Designing a minibinder against a DUF5615 domain-containing protein

A tryptophan on a helix, close to an exposed strand, is the landmark of this site. The target is a DUF5615 domain-containing protein from a Chloroflexota bacterium, and the binder is a minibinder of 89 residues. All structures and outcomes here are computed by a prediction model, and none has been measured.

Target: MRRRPGRDRARLPGSSACIGLGQVRFLVDFNVGRAVADYLRQAGHDTVFVGDADPCMSDVEILLWAVREHRIVVTMDTDFGELVYHSGYPHSRVLLLRMPGARREMKIHIVGWILEHHAGDLPGHFCVFDAGVLRIR
Starting binder: EREIRYPLGGDGRIYDVIFFLYMLLTGGGDGERRDEIIDKYLEEFERYPGKELIAKFIKAFSLNEEQRKRLNEILKILKERARRRREAQ

Folding the sequences together gives this model.
């Protein structure tokens, strides 16, 4: 029996429920944690977690993967932002969470608020949540 | 470039109160709106026992011993301020 990490969401027979702009694809960095990735999947987003593929994956490999598959990178690593800026890839898509000390419940809460109100602002942008402000660049 | 503020002082959700306390503890929350936001949250502090707020805060954020002491002090100050504000109304 063959198992595949990151299995895509199966479409139900007779259903085409994935309509509109609310279906955003994510790549969740190891430092954000599995619980956020699980939340995003439960919220209906195609999401991969770095820890399921290769916990030692470099930031460059993560960026290339996200670009290839049109995924928004969710990360807490501030150095990732400089990597994206210097990469030259158009349509860089990053959500940087600057929340020192935050545990899974607070990270999920903030990500949930962003998705409920601003999911459509994430594709094609470099977004930073810091000190209670979501900055969309 | 756009800035969108997390809605501090919203519908009294417990996580709004917890995030506000986090900003106070870490020295965040600059600007002229800080006092306005404090006033909105003072009513919510009276709705929650101090032990409950601390327990929920610890589930949301990692705290060292010094930060726990500061959180307790902040909660005492805010509860007293909330009581005085209600009496002045």
């Amino acid at each position: 029996m063959r198992r595949r990490p990151g299995r895509d969401r199966a479409r139900l027979p007779g259903s085409s429920a994935c309509i509109g702009l609310g279906q955003v694809r994510f790549l969740v960095d190891f430092n954000v944690g599995r619980a956020v990735a699980d939340y995003l999947r439960q919220a209906g987003h195609d999401t991969v977690f770095v820890g399921d593929a290769d916990p030692c994956m470099s930031d460059v490999e993560i960026l290339l993967w996200a670009v290839r598959e049109h995924r928004i990178v969710v990360t807490m690593d501030t150095d990732f932002g400089e990597l994206v800026y210097h990469s030259g890839y158009p349509h860089s898509r990053v959500l940087l969470l600057r929340m020192p000390g935050a545990r899974r419940e607070m990270k999920i809460h903030i990500v949930g608020w962003i998705l409920e109100h601003h999911a459509g602002d994430l594709p094609g942008h470099f977004c930073v949540f810091d000190a209670g402000v979501l900055r969309i660049r | 470039e756009r800035e969108i503020r997390y809605p501090l002082g919203g519908d009294g959700r417990i996580y709004d109160v917890i995030f506000f306390l986090y900003m106070l503890l870490t020295g965040g929350g600059d600007g002229e709106r800080r006092d306005e936001i404090i006033d909105k949250y003072l009513e919510e502090f009276e709705r929650y026992p101090g032990k409950e707020l601390i327990a929920k805060f610890i589930k949301a954020f990692s705290l060292n011993e010094e930060q726990r002491k500061r959180l307790n002090e902040i909660l005492k100050i805010l509860k007293e301020r909330a009581r005085r504000r209600r009496e002045a109304q």

The landmark is the target's Trp113. Around it lie Met106, His109 and Ile110 on helices, the strand from Val133 to Arg137, and a loop from Met99 to Arg103. The binder lays its first strand along the target's strand, while its helix 1 and the start of the loop after helix 3 cover the rest. Every mutation below is in the binder. Mutations in a round are made together on the parent, the best design so far.

Round 1. What do Arg2Glu and Ile4Tyr, on strand 1, and Tyr6Asn, in the loop after it, do together? Result: the trio scores below the parent, which stays. In the parent, Arg2 forms a salt bridge with the target's Asp121, Ile4 packs against Trp113 and His118, and Tyr6 hydrogen-bonds to His109. The variant has no interface the model trusts. Glu2 would probably repel Asp121, since both are negative.

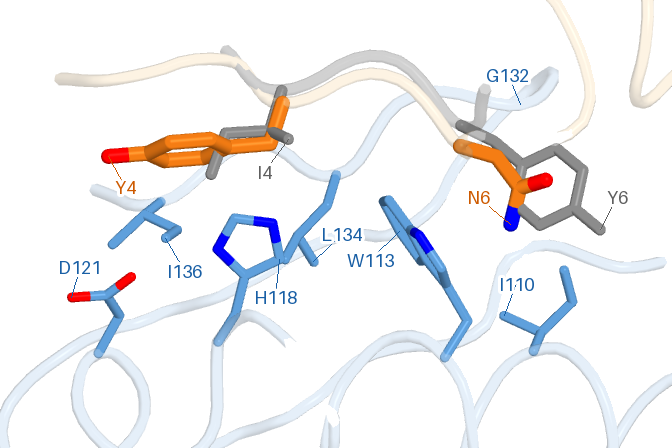
Ile4Tyr and Tyr6Asn near the target's Trp113, His118 and Leu134, with old side chains gray, new ones orange and target residues blue. Only one of the repeated predictions is pictured each time, with dashes for its possible hydrogen bonds; the text follows the consensus of the predictions, so the two can differ.

Round 2. Can the loop take Tyr6Ile while helix 3 takes Ala60Leu? Result: the pair is predicted to impair binding, and the parent stays. Tyr6 touches the target's His109, Ile110, Trp113, Phe129 and Gly132; Ala60 sits against Met106 and shares a backbone hydrogen bond with Arg103. No reliable pose replaces these contacts. The larger leucine may crowd the space beside Met106.

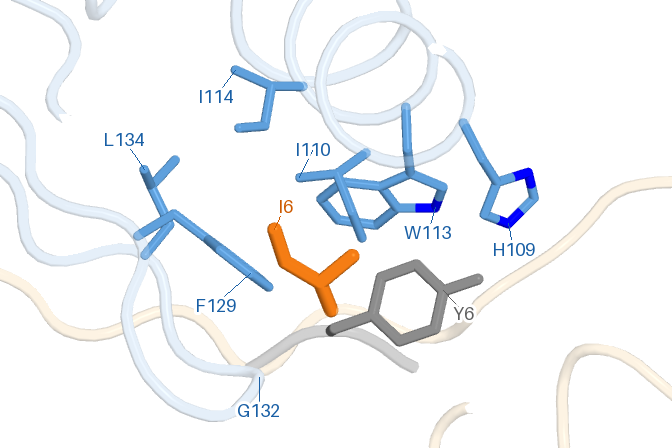
Tyr6Ile beside the target's His109, Ile110, Trp113 and Phe129.

Round 3. What if position 6 becomes larger still, with Tyr6Trp, alongside Tyr22Lys on helix 1 and Phe61Tyr in the loop after helix 3? Result: this variant is inferior by the score and is dropped. Tyr22 had hydrogen-bonded to the backbone of the target's Pro100, and Phe61 had packed against Ala102 and Met106. The new interface is too uncertain to read. Tryptophan may simply be too bulky for the space Tyr6 fills.

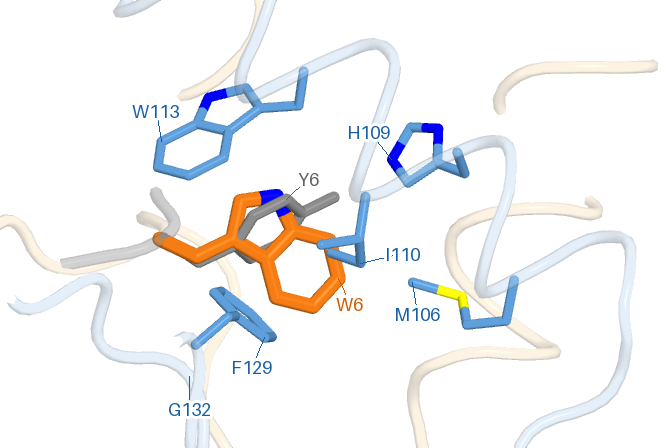
Tyr6Trp among the target's Met106, His109, Ile110 and Trp113.

Round 4. How does the parent respond to Arg5Gln on strand 1, Lys59Met on helix 3 and Phe61Gln in the following loop? Result: the three are predicted to be damaging, so none is kept. Arg5 packs on the target's Val133, Lys59 only grazes Arg103 and Glu105, and Phe61 covers Ala102 and Met106. The model cannot place the variant with confidence. A polar glutamine is probably a poor stand-in for phenylalanine against Met106.

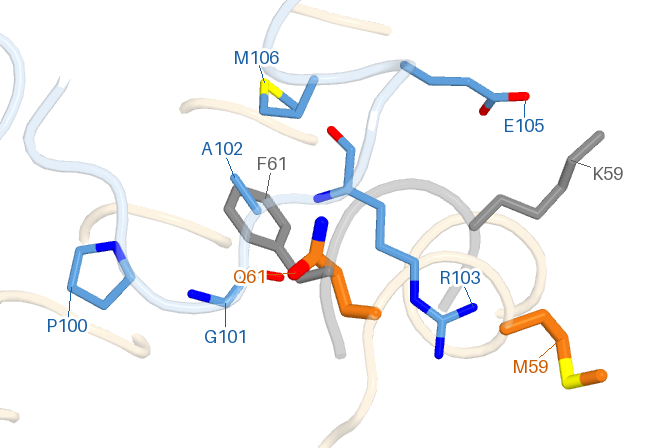
Phe61Gln and Lys59Met by the target's Ala102, Arg103, Glu105 and Met106, with the variant laid onto the parent's pose.

Round 5. Do smaller side chains serve at Pro7Val, in the loop, and Tyr15Ser and Tyr22Leu, on helix 1? Result: by the model, this version is less likely to bind than the parent, which remains. Pro7 rests on the target's Trp113, and Tyr15 on Met106 and His109, while Tyr22 hydrogen-bonds to the backbone of Pro100. The variant's pose is not dependable. Serine is probably too small to cover what Tyr15 covers.

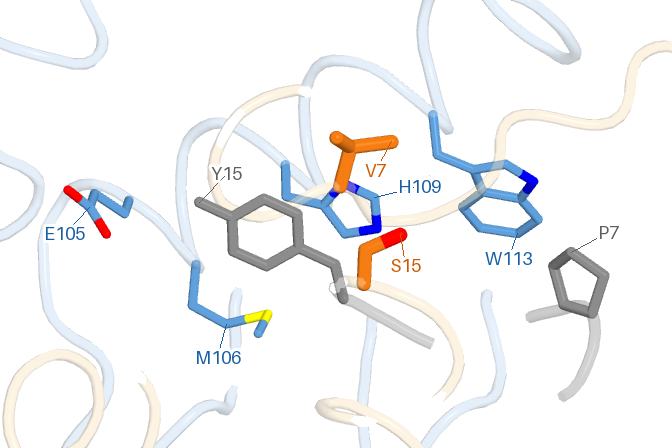
Tyr15Ser and Pro7Val near the target's Met106, His109 and Trp113, with the variant laid onto the parent's pose.

Round 6. What follows from Glu1Asp at the chain's start and the charge reversal Glu3Lys on strand 1? Result: the pair is predicted to be tolerated, scoring about level with the parent, but it is not carried forward. Glu3 had a salt bridge with the target's Arg135; Lys3 still packs on Val133 and Arg135 but brings like charge close to the arginine. Asp1 touches Arg137 more lightly than Glu1 did. The contacts do not show why losing the salt bridge costs so little.

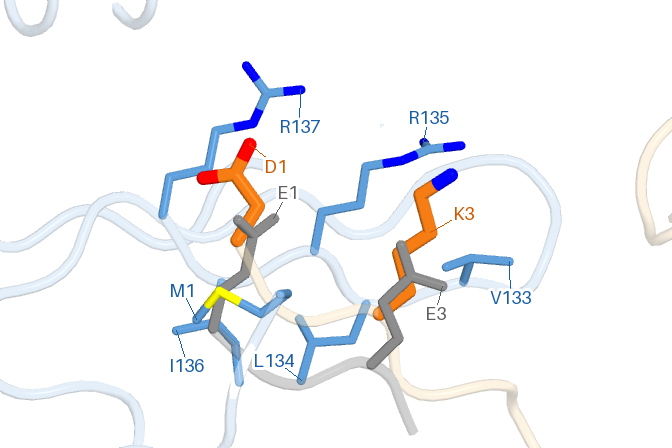
Glu3Lys and Glu1Asp along the target's Val133, Arg135 and Arg137, with the old binder laid onto the new pose.

Round 7. Now strand 1 takes Ile4Val, the loop Tyr6Met and helix 1 Met23Ile: what changes? Result: the trio is far superior by the score and becomes the new parent. Val4 gives up Trp113 but keeps His118 and the backbone hydrogen bond with the target's Leu134. Met6 loses His109 and Phe129, yet holds Ile110, Trp113 and its backbone bond with Gly132. Ile23 now packs on Ala131, which Met23 only brushed. A flexible, nonpolar methionine probably suits the greasy surface at Trp113, though the round cannot separate the three.

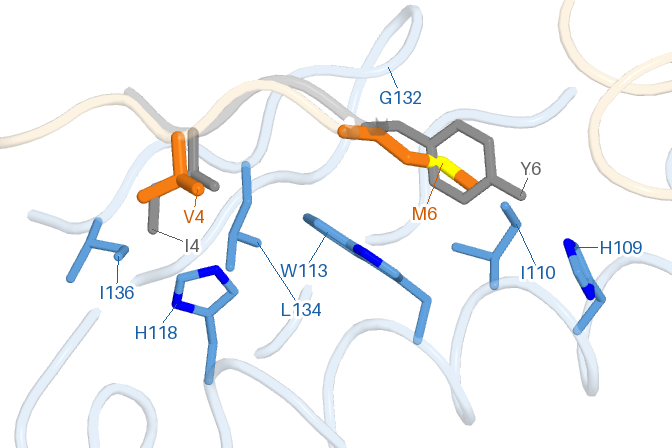
Tyr6Met and Ile4Val with the target's Ile110, Trp113, His118 and Leu134.

Round 8. What do Glu3Val on strand 1, Phe19Leu on helix 1 and Phe61Ser in the later loop do to this new parent? Result: binding is predicted to be severely impaired, and all three are rejected. Glu3 pairs with the target's Arg135, Phe19 packs on Met106, Ile110, Phe129 and Gly132, and Phe61 on Gly101, Ala102 and Met106. No trustworthy interface remains to compare. Small, polar Ser61 probably leaves Met106 poorly covered.

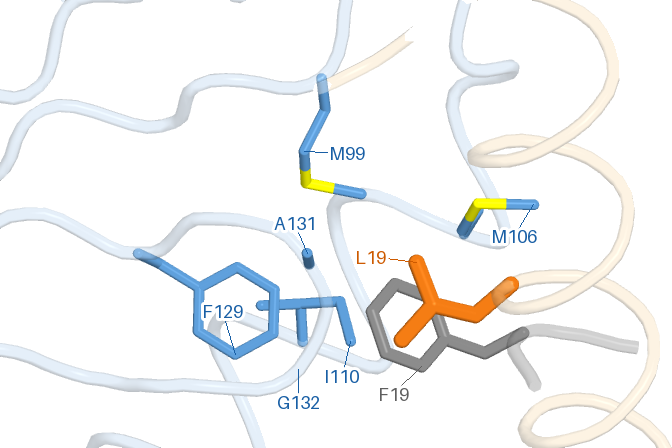
Phe19Leu among the target's Met106, Ile110, Phe129 and Gly132.

Round 9. Can the helices accept Tyr15Asn and Asp16Glu on helix 1, with Ala60His on helix 3? Result: the variant scores far below the parent, which is retained. Tyr15 had packed on the target's Glu105, Met106 and His109, Asp16 had hydrogen-bonded to His109, and Ala60 had sat against Met106. The model settles on no clear pose. Asparagine lacks the broad aromatic ring that Tyr15 lays on this surface, a likely handicap.

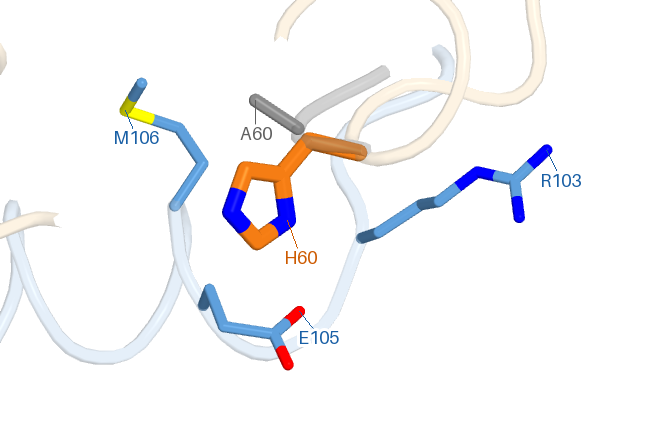
Ala60His near the target's Arg103, Glu105 and Met106, with the variant laid onto the parent's pose.

Round 10. What becomes of the parent with Met6His in the loop and Phe19Leu and Ile23Lys on helix 1? Result: the combination is predicted to be strongly damaging and goes no further. Met6 packs on the target's Ile110, Trp113 and Gly132, Phe19 on its neighbors Met106 and Phe129, and Ile23 on Ala131. The variant's interface cannot be read reliably. A charged lysine is probably a poor replacement for isoleucine against Ala131.

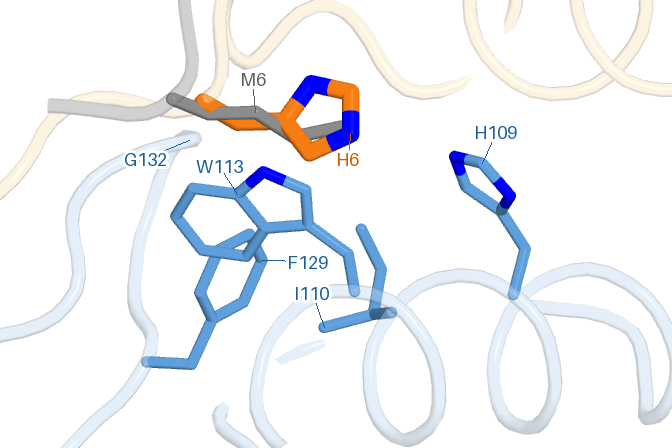
Met6His facing the target's His109, Ile110, Trp113 and Phe129.

Round 11. Strand 1 receives Val4Ala, helix 3 Lys59Gln and the next loop Phe61Ile; does the parent improve? Result: it is far less likely to bind, by the model, so the parent stands. Yet Ala4 keeps His118 and the backbone bond with the target's Leu134, and Gln59 grazes the same residues as Lys59. Ile61 loses Gly101 but holds Ala102 and Met106. Less side chain at position 4 may fill the space poorly, but the contacts hardly account for so large a drop.

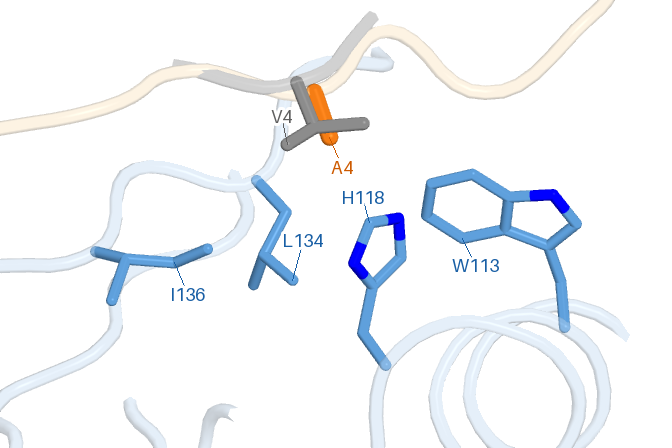
Val4Ala by the target's Trp113, His118 and Leu134.

Round 12. What is the effect of Glu1Asn at the chain's start with Tyr22Phe on helix 1? Result: the pair is inferior by the score, and neither is adopted. Asn1 still packs on the target's Arg137. Phe22 only grazes Pro100, whose backbone Tyr22 had hydrogen-bonded. Losing the tyrosine's hydroxyl is a plausible cause, though Glu1Asn shares the round.

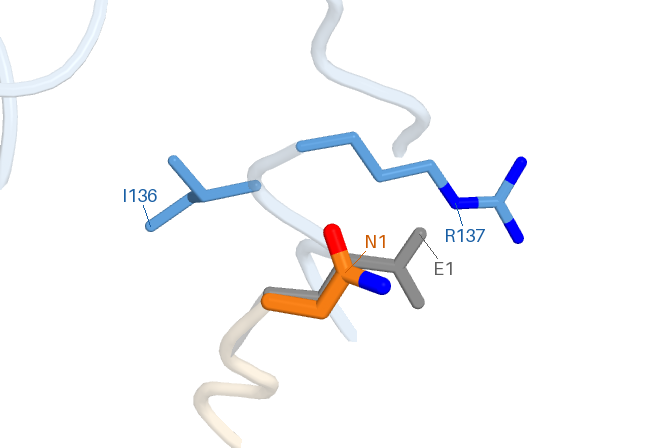
Glu1Asn next to the target's Ile136 and Arg137.

Round 13. How do Tyr15Phe and Phe19Asn on helix 1 fare with Lys59Ala on helix 3? Result: they are predicted to be highly damaging, and the parent is unchanged. Tyr15 and Phe19 both pack on the target's Met106; Phe19 also reaches Ile110, Phe129 and Gly132. Nothing in the variant's pose is firm enough to compare. Polar Asn19 probably sits badly in this greasy patch.

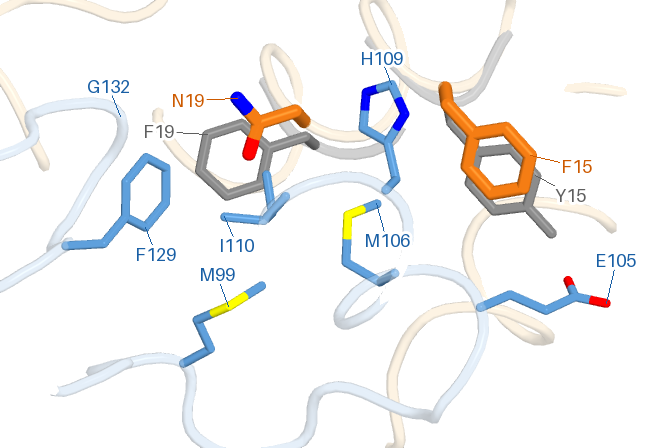
Phe19Asn and Tyr15Phe around the target's Met106, His109, Ile110 and Phe129.

Round 14. What do Arg5Pro on strand 1 and Arg47Asp and Pro49Thr on helix 2 bring? Result: the trio is predicted to be advantageous and is carried forward as the new parent. Pro5 lightly touches the same target residues as Arg5: Trp113, Gly132 and Val133. Positions 47 and 49 have no steady contact before or after. The contacts do not explain the gain.

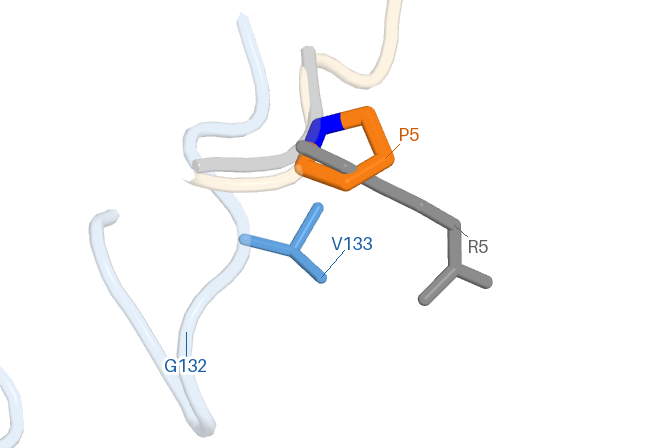
Arg5Pro beside the target's Gly132 and Val133.

Round 15. Does anything change with Arg13Ser, in the loop before helix 1, and Glu46Ala on helix 2? Result: the pair scores above the parent and replaces it. Ser13 gains a faint touch on the target's His109, while Asp16 loses its hydrogen bond to that residue. Position 46 stays clear of the target. Here too, the contacts leave the improvement unexplained.

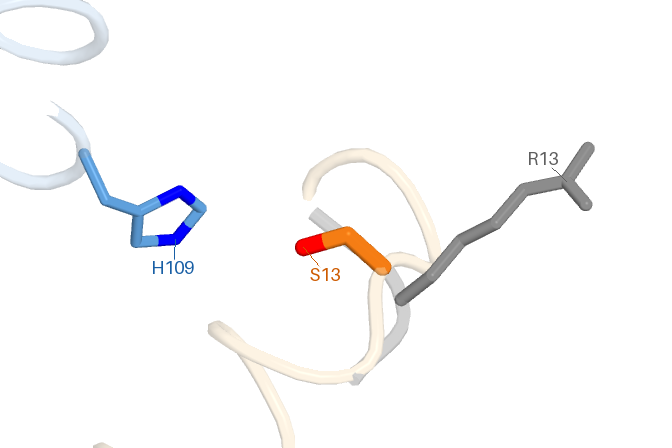
Arg13Ser near the target's His109.

Round 16. What if Phe19Met goes on helix 1, Arg33Tyr on helix 2 and Ala60Asn on helix 3? Result: the model predicts much weaker binding, so the parent is kept. Met19 holds the target's Met106, Ile110 and Phe129 but loses Gly132. Asn60 keeps its contacts with Arg103 and Met106, and Tyr33 only skims Ala131 and Gly132. Methionine lacks phenylalanine's flat ring, which may matter here, but the surviving contacts suggest no full explanation.

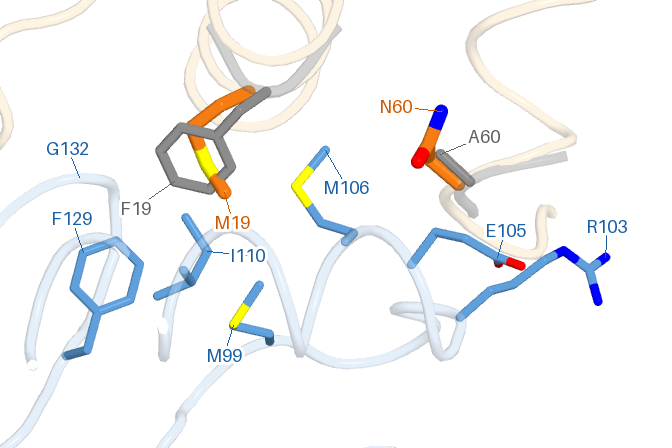
Phe19Met and Ala60Asn with the target's Arg103, Met106, Ile110 and Phe129.

The best design overall is the parent from round 15, predicted to be far superior to the start. It carries Ile4Val, Arg5Pro, Tyr6Met, Arg13Ser, Met23Ile, Glu46Ala, Arg47Asp and Pro49Thr.

Final binder: EREVPMPLGGDGSIYDVIFFLYILLTGGGDGERRDEIIDKYLEEFADYTGKELIAKFIKAFSLNEEQRKRLNEILKILKERARRRREAQ

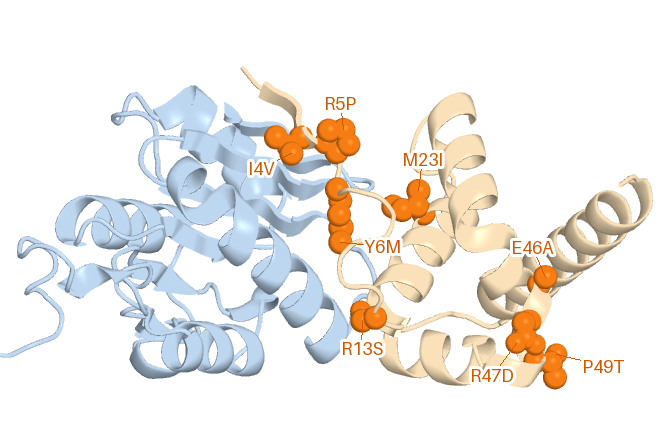
The whole final complex, with the target pale blue, the binder pale orange and the side chains that differ from the start shown as orange spheres.

What this target wants from a binder

The predictions favor a first strand that pairs with the target's Leu134 and Ile136, with Arg2 facing Asp121. At position 4 they favor valine; alanine and tyrosine appear only in losing groups. At position 6, beside Trp113, methionine belongs to the most successful round, whereas asparagine, isoleucine, tryptophan and histidine all fall in losing ones.

On helix 1, the predictions favor keeping Tyr15, Phe19 and Tyr22. Every replacement tried there scores lower, including the close substitutes Tyr15Phe, Phe19Met and Tyr22Phe, though always with other mutations. Position 23 seems to want a nonpolar side chain against Ala131. Near the target's Arg103 and Met106, small Ala60 and aromatic Phe61 are the safer choices.

What to avoid, then, is negative charge at position 2, polar groups in the greasy patch around Met106 and Phe129, and bulk at position 60. Position 3 is less clear: lysine is tolerated despite Arg135, while valine appears only in a heavily losing group. Gains also come in rounds that barely alter the contacts, so positions away from the target deserve testing too. Because nearly every lesson rests on grouped mutations, single changes would be the natural next check.